Editing a minibinder against a membrane-anchored ubiquitin-fold protein

The target is a membrane-anchored ubiquitin-fold protein from Pentapetalae.

Target sequence: MAEVDDQLEIKFRLNDGSDIGPKAFPDATTVAALKETVISQWPREKENGPRTVKEVKLISAGKVLDNNKTVKDYRSPVSTLVDAVTTMHVIIQPLLTEKEKKPKDGDPKMNKCVCSIM

Starting binder: SNGGLSAEELDELYFRVYQIIIEGLNKGYSKREILRAIRRALRNYSPAIRRRMMRWADRIIDKEN

Backbone model:
């Protein structure tokens, strides 16, 4: 019988360039469980950590990970042979404060946001 | 192919484009405005990379919206 304990080492890269992990996760681990790990292991010295899974987005290799899928669903066959650590980027989207910020004075363009990101 | 980007560089570019999408949606910008900003940010990348990121961004904005 095929073994179900295959594992992937994952590190979670935060927006300031720091990492949580790496930590090994079984293939059956759900994306929601990965997000719970990010929440529970959020560095104490940082403020405004996520409190719920809804506030956490994980992105890796051009895929935004869905809560109800598993590590196995996103793992490539080639990565099981050669990679030791998979990086997942973390974006925190607090639902209460940032959704209600709208441009007020007709400052019109996203170019300011893009400059800070790019 | 990857248009001259390593796998890590491509992964980082996906991350940065995703950040633009999320910041734009959080600030109330339209899909059109977000895509325009992404297109401008990608102007120095190869045509293949620009097409790839724009198609991807289009899908992601619809999913997140």
């Amino acid at each position: 019988m095929a073994e179900v304990d295959d594992q992937l080492e994952i590190k979670f890269r935060l927006n300031d360039g720091s990492d949580i992990g790496p930590k090994a996760f079984p293939d059956a681990t759900t994306v929601a469980a990965l997000k719970e790990t990010v929440i529970s292991q959020w560095p104490r010295e940082k403020e405004n950590g996520p409190r719920t899974v809804k506030e956490v987005k994980l992105i890796s290799a051009g895929k935004v990970l869905d809560n109800n899928k598993t590590v196995k669903d996103y793992r490539s066959p080639v990565s099981t042979l050669v990679d030791a650590v998979t990086t997942m980027h973390v974006i925190i989207q607090p639902l209460l404060t940032e959704k209600e910020k709208k441009p007020k004075d007709g400052d019109p363009k996203m170019n300011k946001c893009v400059c800070s990101i790019m | 192919s990857n248009g001259g980007l390593s796998a890590e560089e491509l992964d980082e570019l996906y991350f940065r484009v995703y950040q633009i999408i999320i910041e734009g949606l959080n600030k109330g910008y339209s899909k059109r405005e977000i895509l325009r900003a992404i297109r401008r940010a990608l102007r120095n990348y190869s045509p293949a990379i620009r097409r790839r990121m724009m198609r991807w961004a289009d899908r992601i904005i619809d999913k997140e919206n």

All structures and binding effects here are computed, not measured, and may be mistaken.

What does Ala41Met do? Ala41, in the binder's second helix, rests against target Met118.

Result: Computed binding drops sharply. The candidate finds no reliable position on the target, perhaps because methionine fits poorly where alanine sat.

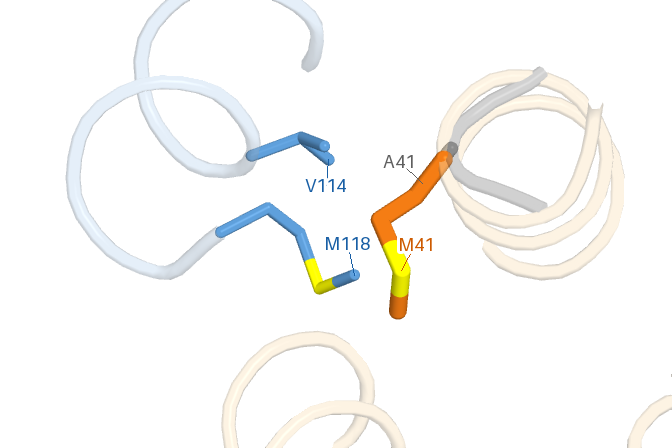
Ala41Met overlaid on the earlier pose, with the old side chain gray, the new one orange, and target Val114 and Met118 blue. Throughout, dashed lines are the polar contacts of just the one model drawn; a bond that most other predictions lack is treated as absent in the text.

What about Arg16Lys + Tyr29Glu + Ala37Ser + Ala48Ser? Binder Arg16 hydrogen-bonds to the target's Ile117 backbone and touches Met118. Loop residue Tyr29 lies against target Pro103, Lys109 and Met110. Binder Ala37 also meets Met110, while Ala48 has no lasting contact.

Result: The candidate is predicted to bind more weakly. The binder shifts, and none of the new residues holds onto the target. Losing the tyrosine ring may contribute, but no edit is isolated.

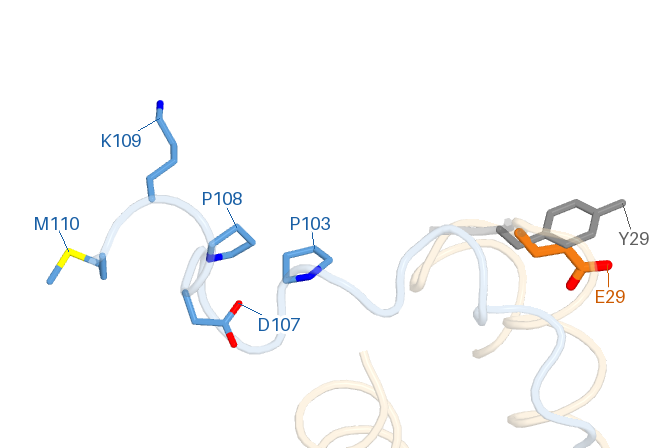
Tyr29Glu, with target Pro103 and Asp107 through Met110.

How does Glu12Leu + Phe15Tyr + Glu23Asp + Glu64His fare? In the first helix, Glu12 grazes target His89, Phe15 covers target His89 and Ile91, and Glu23 meets target Ile117. In the third, Glu64 forms a salt bridge with target Lys57.

Result: These edits are predicted to impair binding severely. No dependable complex emerges, so the loss of that charge pair is only one possible cause.

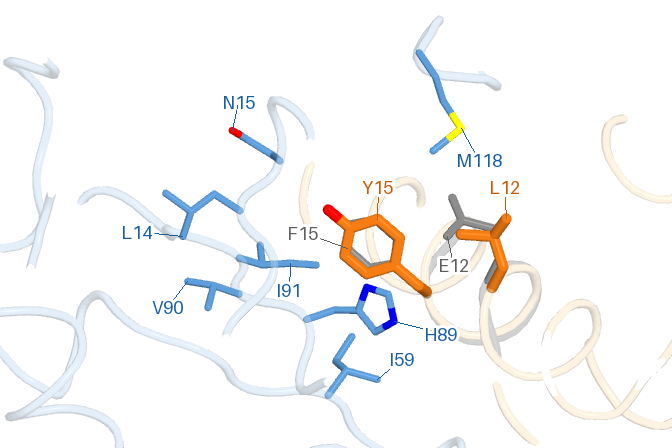
Phe15Tyr and Glu12Leu, with target residues including Ile59, His89 and Ile91.

What happens with Gln19Tyr? Gln19, in the first helix, touches target Ile91 and Ile117.

Result: Computed binding goes down. Tyrosine keeps both partners, but binder Lys27 leaves target Cys113, and binder Tyr29 loses its hydrogen bond to the target's Lys109 backbone. The ring may disturb the fit of the target's tail in this setting.

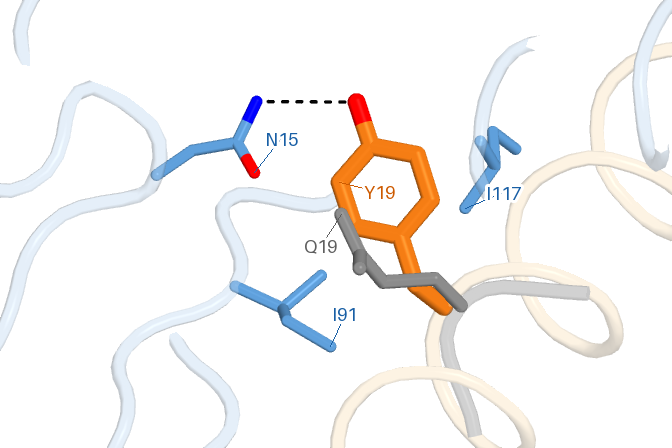
Gln19Tyr, with target Asn15, Ile91 and Ile117.

What does the charge reversal Glu33Arg do? Glu33, in the second helix, brushes target Pro108 and Met110.

Result: The edit is predicted to impair binding. Arg33 finds no stable partner, the pose moves, and binder Arg16 and Ile20 lose contacts with the target's tail. That lysine-rich stretch may disfavor another positive charge.

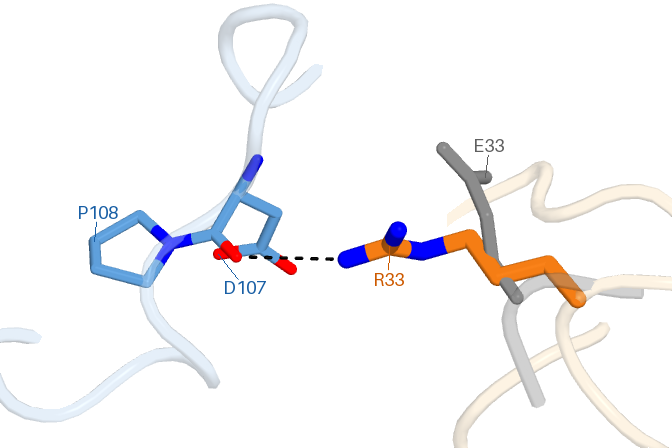
Glu33Arg, with target Asp107 and Pro108.

How about Ala37Ile? This second-helix alanine sits against target Met110.

Result: Computed binding falls. Isoleucine still reaches Met110, but binder Arg16 and Ile20 lose target Met118, and binder Gln19 loses target Ile117. The branched side chain may nudge the tail away.

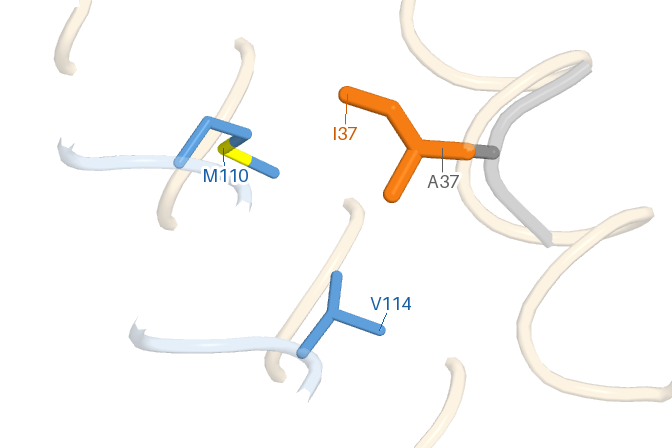
Ala37Ile, with target Met110 and Val114.

What follows from Ala41Lys? Here again, the alanine touches target Met118.

Result: This candidate is predicted to bind more weakly. Lysine keeps that contact, but binder Ile20 loses Met118 and binder Arg16 loses its hydrogen bond to the target. Taken with Ala41Met, this suggests there is little room for a long side chain.

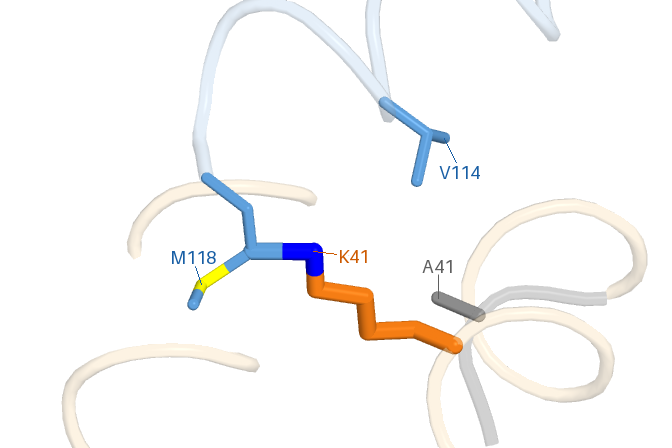
Ala41Lys, with target Val114 and Met118.

What does Glu8Ala + Glu9Gln + Glu12Tyr + Gln19Tyr do to the first helix? Glu8 and Glu9 have no regular target partners, Glu12 skims target His89, and Gln19 meets target Ile91 and Ile117.

Result: Computed binding rises greatly, and all four edits enter the running best. Tyr19 lies against target Asn15 and Ile91, while the other three make no persistent contact. Binder Asp11 gains packing against target Ala61, and binder Ile22 against target Ile91, although some tail contacts go. Since Gln19Tyr alone was unfavorable, the combination matters, possibly through the removal of three negative charges.

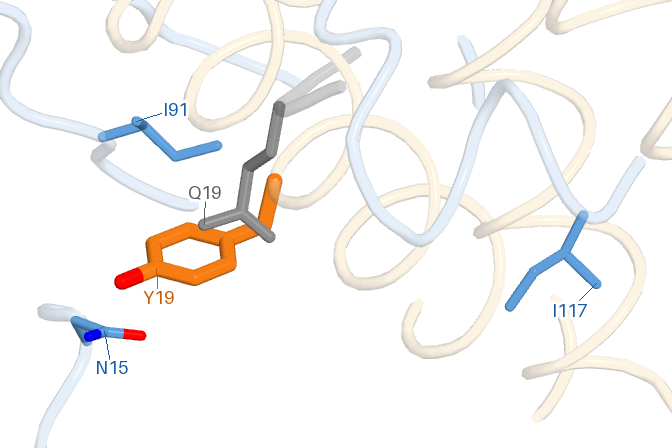
Gln19Tyr in the combined candidate, with target Asn15, Ile91 and Ile117.

What comes of Ile60Val? Ile60, in the third helix, only just reaches target Val64.

Result: The candidate is predicted to bind far more weakly. Valine has no firm contact, while binder Glu23 and Ile34 pick up target Cys113 and Met110, respectively. The contacts do not explain so large a drop.

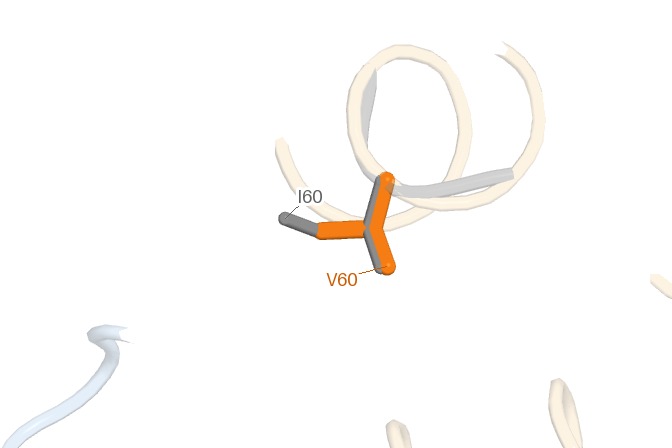
Ile60Val, with the old binder overlaid on the new pose and no target residue close enough to draw.

What about Tyr19Gln? The running best has this tyrosine against target Asn15 and Ile91.

Result: Computed binding declines. Glutamine retains only Ile91, and binder Ile22 loses its own contact there. Tyrosine therefore helps in this background, probably by covering more surface, though it did not help the starting design.

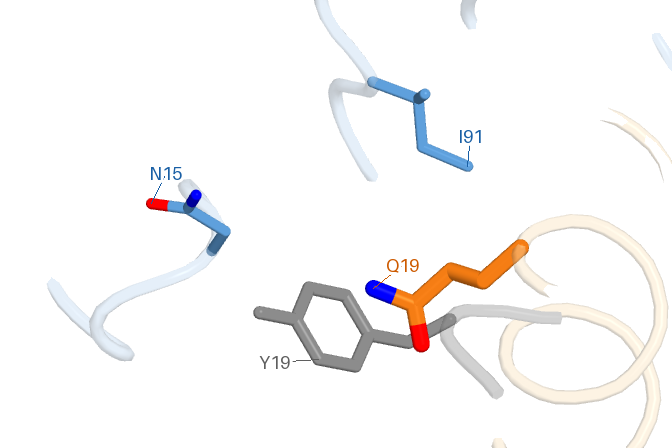
Tyr19Gln, with target Asn15 and Ile91.

How does Asp11Ser + Phe15Met + Ile22Val + Ile60Val fare? Asp11 hydrogen-bonds to target His89 and the Ala61 backbone. Phe15 contacts target His89 and Ile91, Ile22 contacts target Ile91 and Gln93, and Ile60 grazes target Val64.

Result: The set is predicted to impair binding greatly, leaving no convincing bound arrangement. Ile60Val was already costly alone, and the other edits may strip away hydrogen bonding and nonpolar contact.

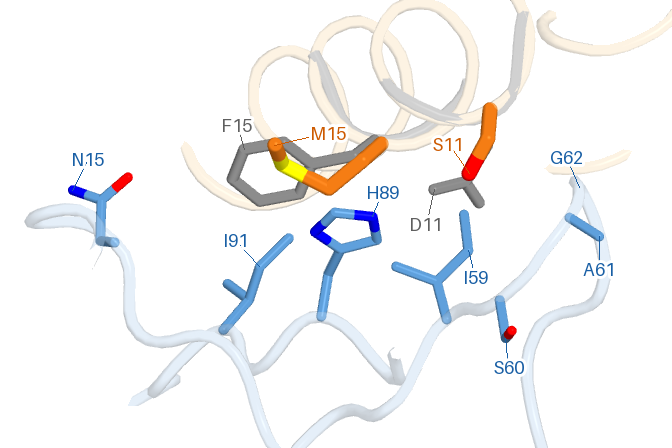
Phe15Met and Asp11Ser overlaid on the earlier pose, with target residues including Ala61, His89 and Ile91.

What does Ile60Arg do? The isoleucine makes only glancing contact with target Val64.

Result: The candidate is predicted to bind more tightly and becomes the running best. Binder Arg60 and Trp56 both settle against Val64, while binder Phe15 gains target Ile59 and binder Ile20 gains target Met110. A hydrogen bond to target Gln93 and a salt bridge to target Asp66 are lost. Arginine's long carbon stem probably supplies reach that isoleucine and valine lack.

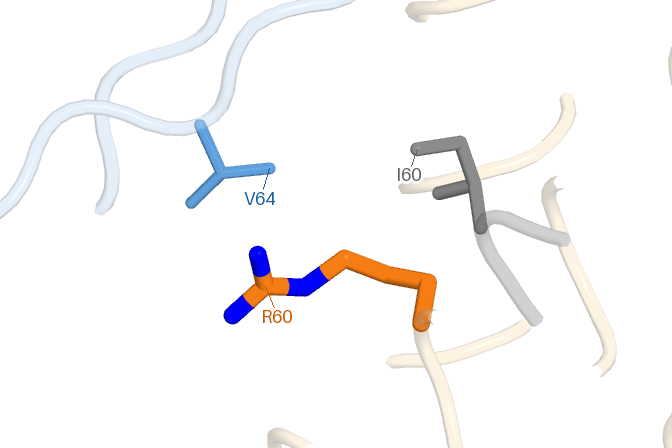
Ile60Arg, with target Val64.

What happens with Asp11Ile + Asn26Arg + Glu33Phe + Arg40Thr? Asp11 hydrogen-bonds to target Ala61 and His89, and Glu33 now pairs with target Lys102. Asn26 lightly touches target Gln93, Glu98 and Glu100, and Arg40 skims target Asn111.

Result: Computed binding plunges, and the binder cannot be placed reliably. Isoleucine and phenylalanine cannot make the polar bonds of the acids they replace, a plausible cause that this group of edits cannot establish.

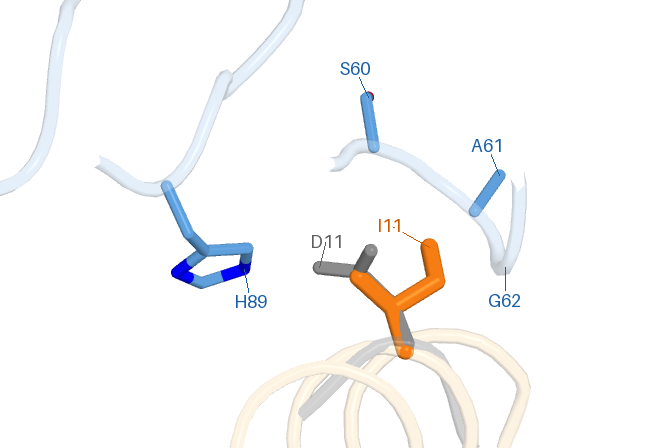
Asp11Ile overlaid on the earlier pose, with target Ser60, Ala61, Gly62 and His89.

What is the effect of Arg36Val? Arg36, in the second helix, has no consistent target partner.

Result: Computed binding is about the same, and the running best keeps arginine. Valine also stays off the target, which likely explains the tolerance, although binder Ile20 loses target Met110.

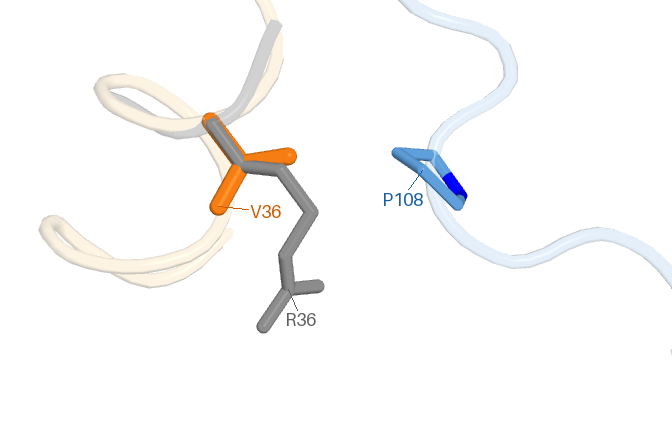
Arg36Val, with target Pro108.

How does Phe15Tyr fare alone? The ring now rests on target Ile59, His89 and Ile91.

Result: Predicted binding is essentially unchanged, so Phe15 stays. Tyrosine keeps the same partners, suggesting that the shared ring is what matters. Elsewhere, binder Asn26 regains its hydrogen bond to target Gln93, and binder Ile20 loses target Met110.

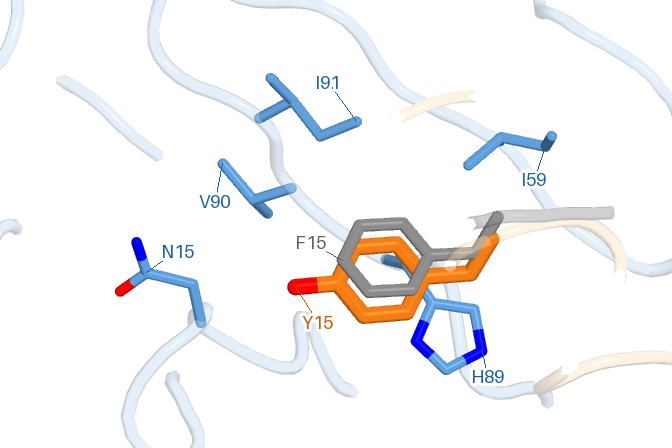
Phe15Tyr, with target residues including Ile59, His89 and Ile91.

What about Phe15Met + Arg16Tyr + Glu23Asn + Arg60Glu? Phe15 covers target Ile59, His89 and Ile91, and Arg16 lies along target Val114, Ile117 and Met118. Glu23 brushes target Met110, and Arg60 meets target Val64.

Result: This candidate is predicted to bind much more weakly, with no trustworthy pose to inspect. Changing several packing residues at once may be responsible, but their effects cannot be separated.

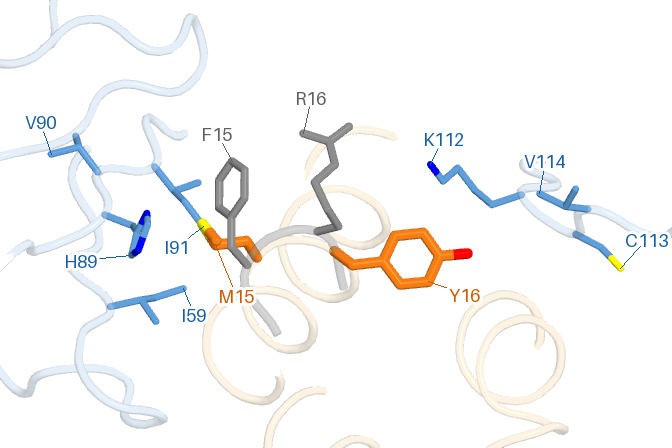
Phe15Met and Arg16Tyr, with target residues including Ile59, His89, Ile91 and Val114.

The best design overall carries Glu8Ala + Glu9Gln + Glu12Tyr + Gln19Tyr + Ile60Arg. It is predicted to bind far more tightly than the start, with a confidently modelled interface.

Final binder: SNGGLSAAQLDYLYFRVYYIIIEGLNKGYSKREILRAIRRALRNYSPAIRRRMMRWADRRIDKEN

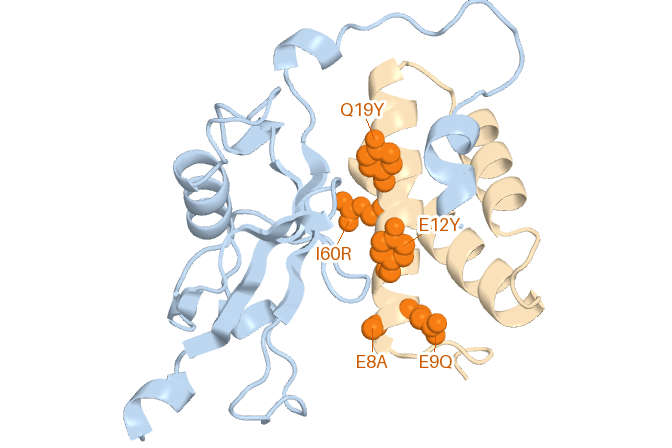
The final complex, with the target pale blue, the binder pale orange and the side chains changed from the start as orange spheres.

The predictions favor a binder that covers the target's Ile59, Val64, His89 and Ile91 with aromatic and nonpolar side chains. Binder Phe15, Tyr18, Tyr19, Ile22 and Trp56 supply that surface. Position 15 accepts phenylalanine or tyrosine, position 19 prefers tyrosine once 8, 9 and 12 are also edited, and position 60 favors the reach of arginine. Around them, binder Asp11 hydrogen-bonds to target Ala61 and His89, while binder Glu33 and Glu64 pair with target Lys102 and Lys57. The roles of binder Asp11, Tyr18, Ile22, Trp56 and Glu64 are inferred from contacts, since none is edited alone.

Against the target's tail, the predictions favor small alanines at binder positions 37 and 41, leaving room for binder Arg16, Ile20 and Tyr29 to cover the stretch from target Met110 to Met118. They argue against enlarging those alanines, shortening position 60 to valine, putting arginine at 33, or replacing several established contacts at once.